Scientist: The target is a bacterial sugar O-acyltransferase of the sialic acid O-acetyltransferase NeuD family: MADQPKLLIVGAGGFGRTVAETVLRQGGYELAGFLDDGLAAGDTVFGRPVLGPLDAIDQQALQAECAIVAIGDNQVRADMHARLVGRGLEVVTVIHPDASVAPSASVGDGVVVMGGVVVGTEAQLGNGVIVNAGATVDHHAVVEEFGHVGAGSVLAGGARVGERAWLRAGCVLGYRAEVEPGRILPPGTVLGE

The starting minibinder is: AAFYVRTPSGLYRFSRRGREVLVRRIAPSGDVAPDRAALARLAREFLELRGERGLDDLTIRFV

Predicted starting complex, target first:
């Protein structure tokens, strides 16, 4: 019986539940529980406890070796990521079994890659990036730290999503198109050629 | 940054620290046991694919 590292999930909203389901079905971690501001300590998600609010990162022993931030808001996710690192937890990357990630791609820590995603040749994903269900990050595309590529979005070759930028569902970035840091694109936005 | 390779035994994270390559199984897959020799070959193969140098004296560490 190999001891699995204990994993803390920060965030128990819809995205947090999706990440938790992926982790529970894949194995490899013992899910210790969740931190969330919208649920009470002692509530359960998939049979695992909510251990407290987000501020518990700084206020109590976490009883976990690893963590992942499953919060959609890019700035909140960045703040939580930094706090977890400051507490000495390993912030891990979760890649859905139905995602395809090229071995030549560089992938940071704290990244979430959901089902149906393709990450192409020599693409780069910074720390804390979300590539949501069904998105494509094509060859040589770059998603900077804490960027979010929304469900079904497509980054053509060489496109760049700036730090903490958020492409909502179904966006399309043309070849080498760039989205400024912090920018939010409404669903279905098409940029570039 | 790291790179990830899906194999019959699972999803593996490879990261390089100088002459050391750390190999971690992130998620198991089915009941296929890890093949450490095969993983060590994959580490070198993909480092070559990525254009890395100094591959003759690497230490492969399973964590």

All structures and binding changes here are a model's predictions, not experimental observations.

What does F46W do in the binder's helix?

Colleague: It ranks better and becomes the incumbent. Both the old phenylalanine and the new tryptophan rest against target P103, in a loop. The partner is unchanged, so the larger ring probably just covers the proline more fully.

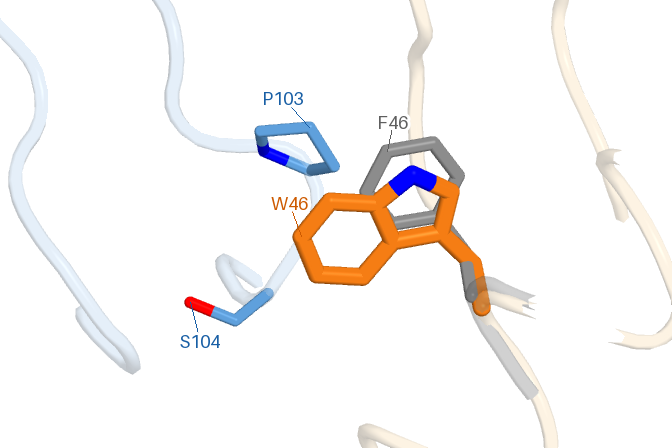
F46W beside target P103 and S104, with the old side chain in gray, the new one in orange and target residues in blue. These views use one predicted model apiece and draw its polar contacts as dashes; the text goes by what most predictions agree on, which may be fewer bonds.

Scientist: What about I26V+P28Y+S29A, in the third strand and adjoining loop?

Colleague: The combination is predicted to be advantageous, and all three edits carry forward. Binder P28 lay against target G27, whereas Y28 reaches target M1, Q4 and G28 and forms a backbone hydrogen bond with target Q26. Unlike proline, tyrosine has a backbone NH to offer. Binder position 26 only grazes the target before and after, and 29 stays clear. Y28 is a plausible contributor, but it isn't tested alone.

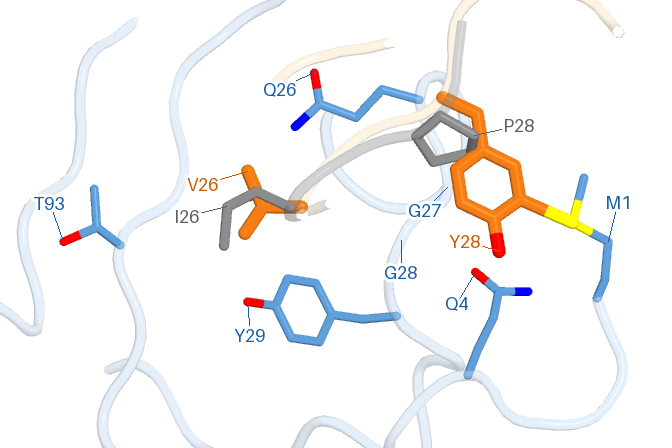
P28Y and I26V with target M1, Q4, Q26, G27, G28, Y29 and T93.

Scientist: And R24N+Y28P+W46F?

Colleague: This mutant ranks worse. Binder R24, in the third strand, has a salt bridge with target E90 that neutral asparagine cannot keep. Proline at 28 falls back to target G27 and gives up the backbone bond, while F46 still meets target P103. The binder's R50 also loses its hydrogen bond to the P103 backbone. Any of these could contribute.

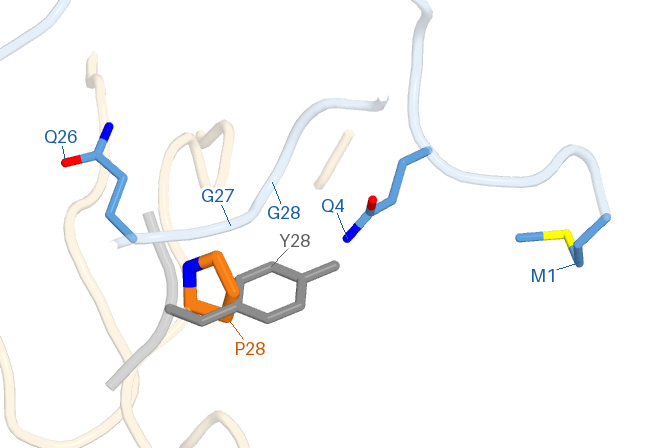
Y28P with target M1, Q4, Q26, G27 and G28.

Scientist: How does R24T+Y28D fare?

Colleague: It is predicted to be strongly damaging. Threonine loses the salt bridge to target E90. Aspartate keeps the backbone bond to target Q26 but trades the ring's wider contacts for target G27. That bond evidently isn't enough to offset the combined changes.

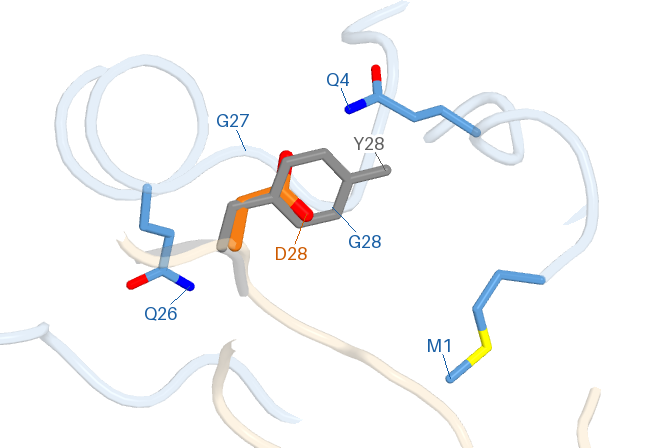
Y28D with target M1, Q4, Q26, G27 and G28.

Scientist: What happens with Y4N+Y28S?

Colleague: It ranks far worse, and the model cannot place the binder reliably. In the incumbent, Y4 on the first strand lies across target T93, I95 and V107. Small, polar asparagine would probably cover that largely hydrophobic patch poorly, though serine removes the ring at 28 too.

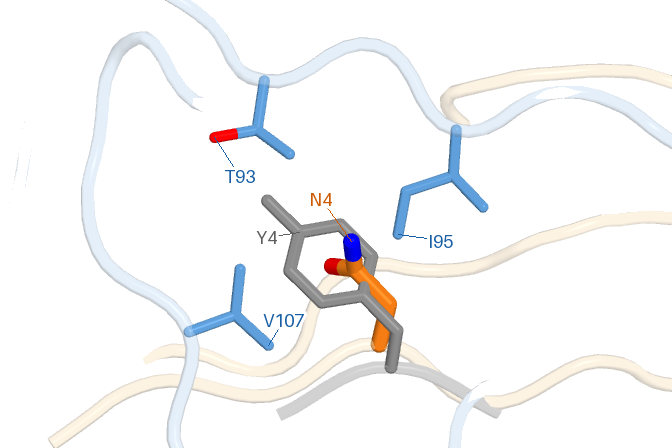
Y4N, overlaid on the incumbent's pose, with target T93, I95 and V107.

Scientist: And F3N, also in the first strand?

Colleague: It is predicted to be highly deleterious, leaving the binding pose uncertain. Binder F3 only brushes target P103 and A105, so its contacts hardly explain this. The ring may support the binder's own fold or position its neighbors.

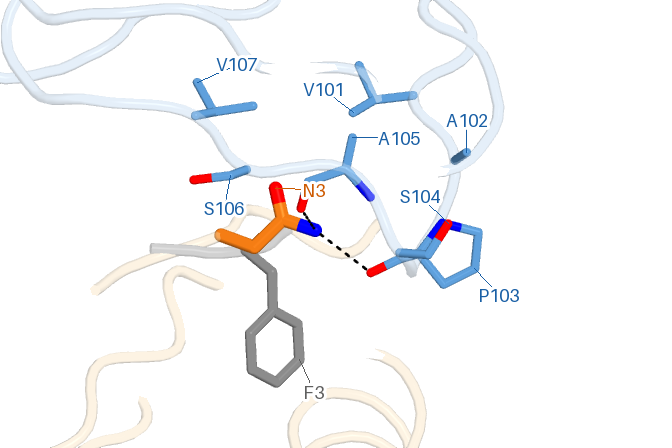
F3N alongside target residues V101 through V107.

Scientist: What does F3Y+Y28W give?

Colleague: It ranks far worse, again without a trustworthy pose. Both positions stay aromatic, but one gains a hydroxyl near target P103 and A105, and the other gains bulk near target M1 and Q4. Either might fit badly, and this mutant can't tell us which.

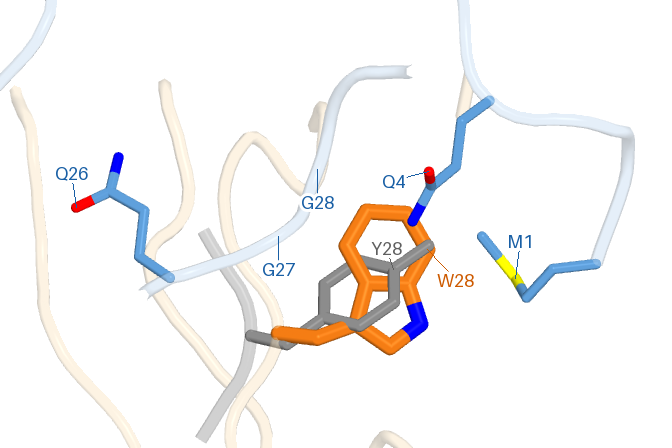
Y28W with target M1, Q4, Q26, G27 and G28.

Scientist: How about R24P?

Colleague: It is predicted to be severely damaging, and no dependable complex emerges. Proline has no charge to pair with target E90. It also lacks the backbone NH that strands use for pairing, so it may disturb the binder's sheet as well.

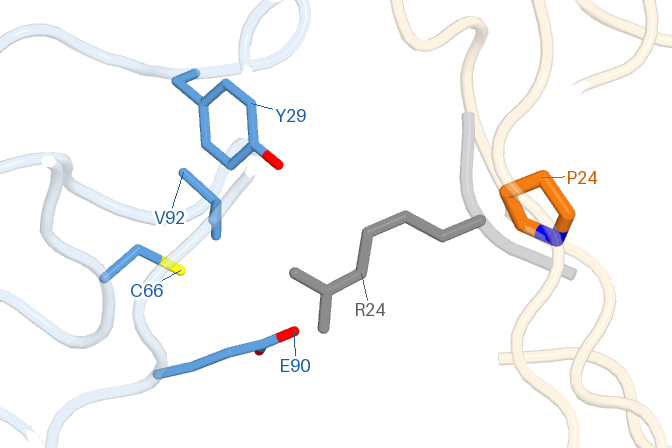
R24P, overlaid on the incumbent's pose, with target Y29, C66, E90 and V92.

Scientist: What comes of S15R+G54D?

Colleague: The pair is predicted to be beneficial and gives a new incumbent. Binder S15, in the second strand, had no lasting contact, but R15 forms a salt bridge with target D109. Binder R13 switches from D109 to target E90, joining binder R24. Loop position 54 stays off the target with either residue. Fuller pairing of the target's acidic groups is a likely explanation, though D54 could help indirectly.

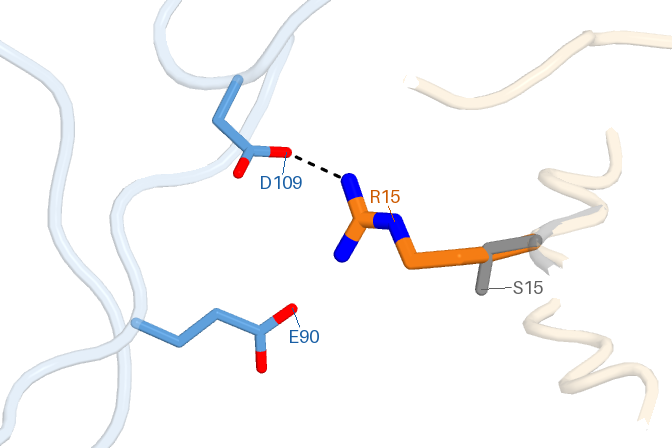
S15R with target E90 and D109.

Scientist: And F3I+R25A+Y28K?

Colleague: That ranks far worse. Binder I3 skims target P103 and A105 as phenylalanine did, and A25 drops a faint contact with target G28. K28 keeps the backbone bond to target Q26, the only steady contact that Y28 makes in the current incumbent. The clearer losses are elsewhere: binder R6 loses its bond to the target A99 backbone, and binder W46 and R50 both let go of target P103. The binder may sit differently, but no single edit can be blamed.

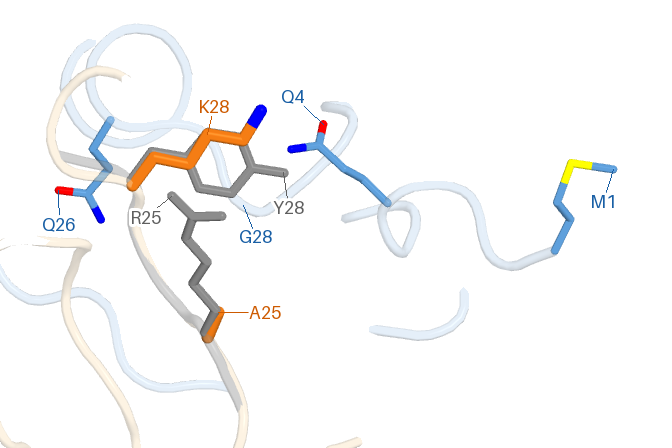
Y28K and R25A with target M1, Q4, Q26 and G28.

Scientist: What is the effect of A1I+F3I+R6V?

Colleague: It is predicted to be very deleterious. Binder R6, in the first strand, hydrogen-bonds to the backbone of target H96 and A99 and leans on P97. Valine is short, has no side-chain donors and keeps none of this. Binder I3 only grazes target P103, and binder R50 loses its bonds to the P103 and A105 backbone. Binder I1 settles against target S106 and binder W46 picks up target S104, but these gains apparently don't compensate.

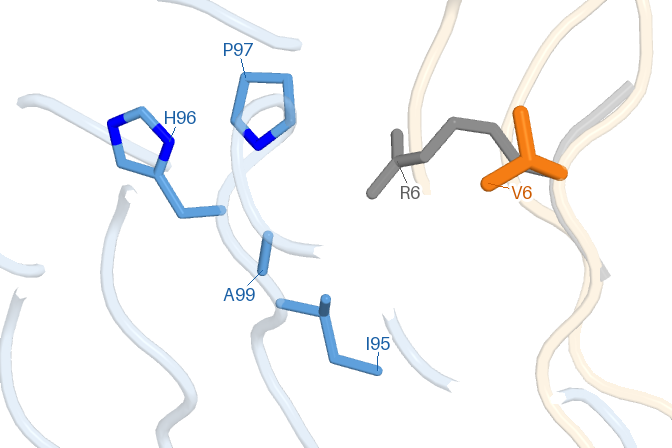
R6V with target I95, H96, P97 and A99.

Scientist: How does E48A in the helix compare?

Colleague: It is predicted to be neutral, so the incumbent stays. Neither residue engages the target, and alanine suits a helix, which may be why little changes.

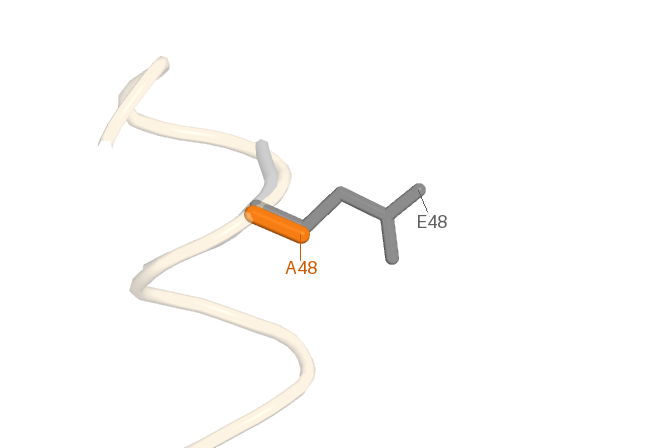
E48A, with no target residue near enough to show.

Scientist: What about Y4F+L11I?

Colleague: It ranks far worse. Binder F4 still covers target T93, I95 and V107. In the second strand, L11 sat against target I95, whereas I11 only brushes I95 and P97. Binder R6 loses its bond to the target H96 backbone and its packing against P97, bonding to the P97 backbone instead. New contacts from binder V26 to target Q26 and from binder Y28 to target G27 don't rescue it. Either the missing hydroxyl or the altered branching could be responsible.

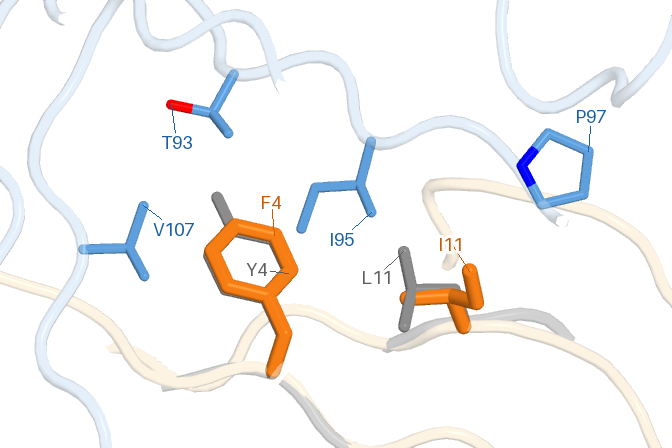
Y4F and L11I with target T93, I95, P97 and V107.

Scientist: And I60V, in the fourth strand?

Colleague: It is predicted to be tolerated, ranking about level, and isn't kept. The position is off the interface either way, and valine preserves a branched, hydrophobic side chain suited to a strand.

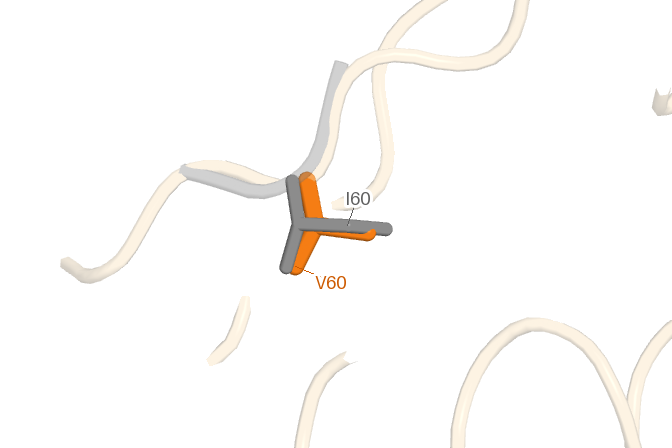
I60V, with no target residue within drawing range.

Scientist: What does W46F do by itself?

Colleague: It ranks worse. Phenylalanine still touches target P103, just as tryptophan does. This mirrors the first mutant in a different background and supports the inference that the broader ring suits this proline.

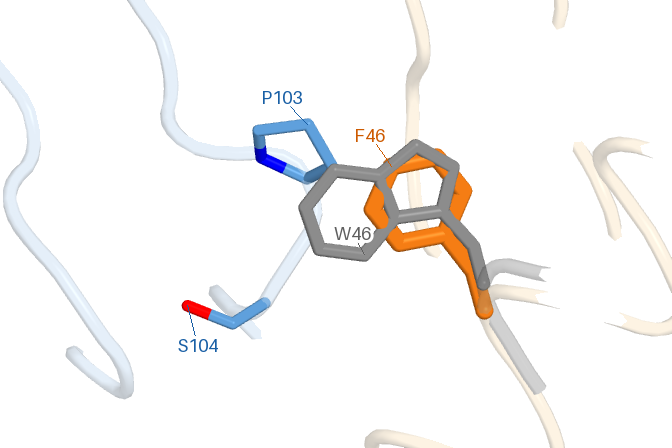
W46F with target P103 and S104.

Scientist: How does R13V turn out?

Colleague: It is predicted to be strongly deleterious. Valine cannot make binder R13's salt bridge to target E90. Binder R6 also loses its bond to the target A99 backbone, while binder W46 and R50 lose hold of target P103. With only one edit involved, this suggests that R13 helps seat the wider interface.

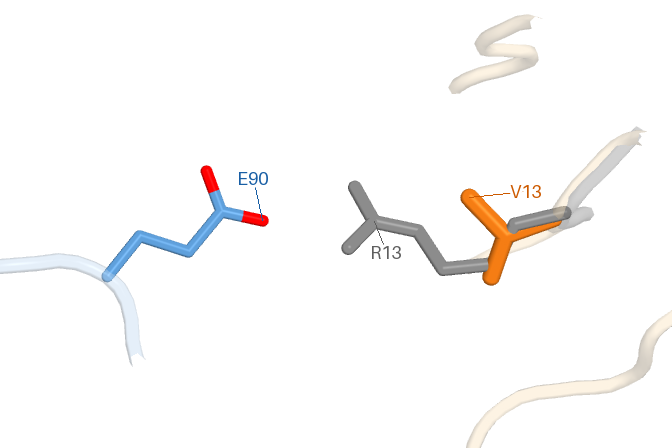
R13V with target E90.

Scientist: And R24K?

Colleague: It ranks worse, even though lysine keeps the salt bridge to target E90. The contacts alone don't explain the drop. Arginine's longer reach and flat, multi-donor tip may fit the carboxylate better than a single amine does.

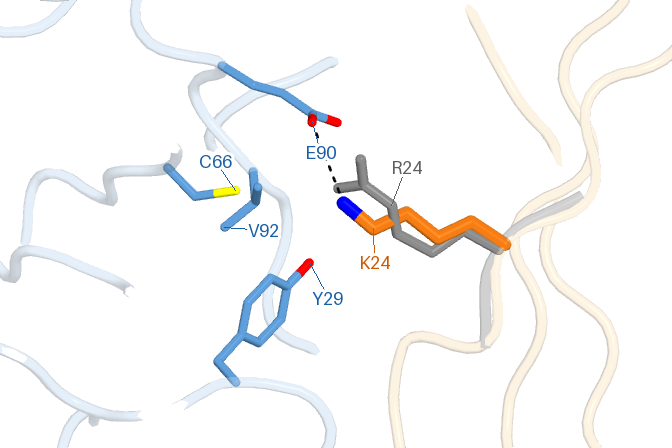
R24K with target Y29, C66, E90 and V92.

Scientist: What happens with R25T+V26R+R50E?

Colleague: It is predicted to be heavily damaging, and the binder's placement becomes unreliable. In the incumbent, R50 reaches from the helix to hydrogen-bond with target S106 and the backbone of P103, S104 and A105. Glutamate cannot donate such bonds and would likely repel backbone carbonyls. Binder R25 and V26 only skim the loop around target G28, but a long, charged residue at 26 might also be disruptive, so the cause is unresolved.

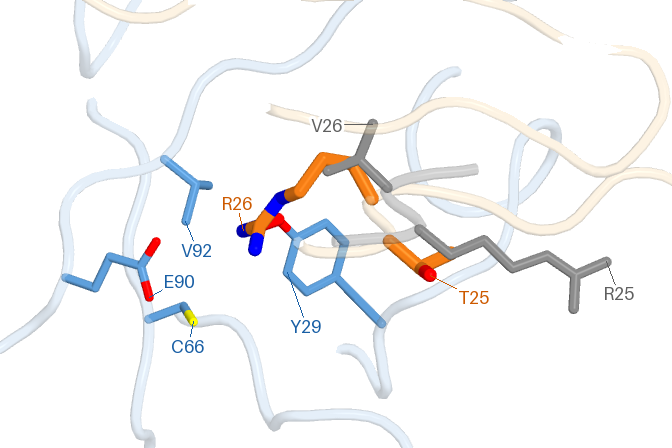
V26R and R25T with target Y29, C66, E90 and V92.

Scientist: Which design comes out best overall?

Colleague: The incumbent carrying S15R+I26V+P28Y+S29A+F46W+G54D. It ranks far better than the start, and its interface is predicted with confidence. Its sequence is: AAFYVRTPSGLYRFRRRGREVLVRRVAYAGDVAPDRAALARLAREWLELRGERDLDDLTIRFV

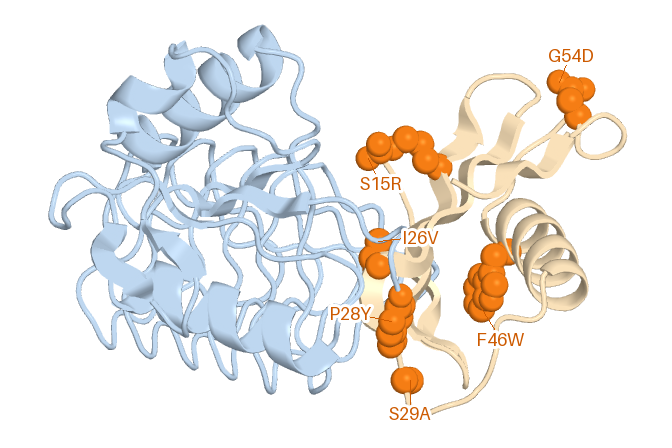
The whole final complex, with the target in pale blue, the binder in pale orange and side chains that differ from the start as orange spheres.

Scientist: So what does this target want from a binder?

Colleague: The predictions favor arginines at binder positions 13 and 24 facing target E90, and one at 15 facing target D109. They also favor keeping arginines at 6 and 50, which donate hydrogen bonds to exposed backbone along the target's H96 to S106 stretch, though those two were only changed alongside other edits.

For packing, they favor tryptophan at binder 46 against target P103, with binder V5 on the same proline, and the pairing of binder Y4 and L11 around target I95. Backbone bonds from binder A2 to target V107 and from binder Y28 to target Q26 complete the edges, and binder A27 rests against Q26. Phenylalanine at 3 and tyrosine at 28 are worth retaining, since every mutant replacing either ranks lower.

Binder positions 48 and 60 accept the mild substitutions tried. The predictions argue against removing the arginines' charge, putting proline at 24 or making position 3 small and polar. Even similar residues need caution at this interface: lysine at 24 and phenylalanine at 46 keep their partners yet rank worse.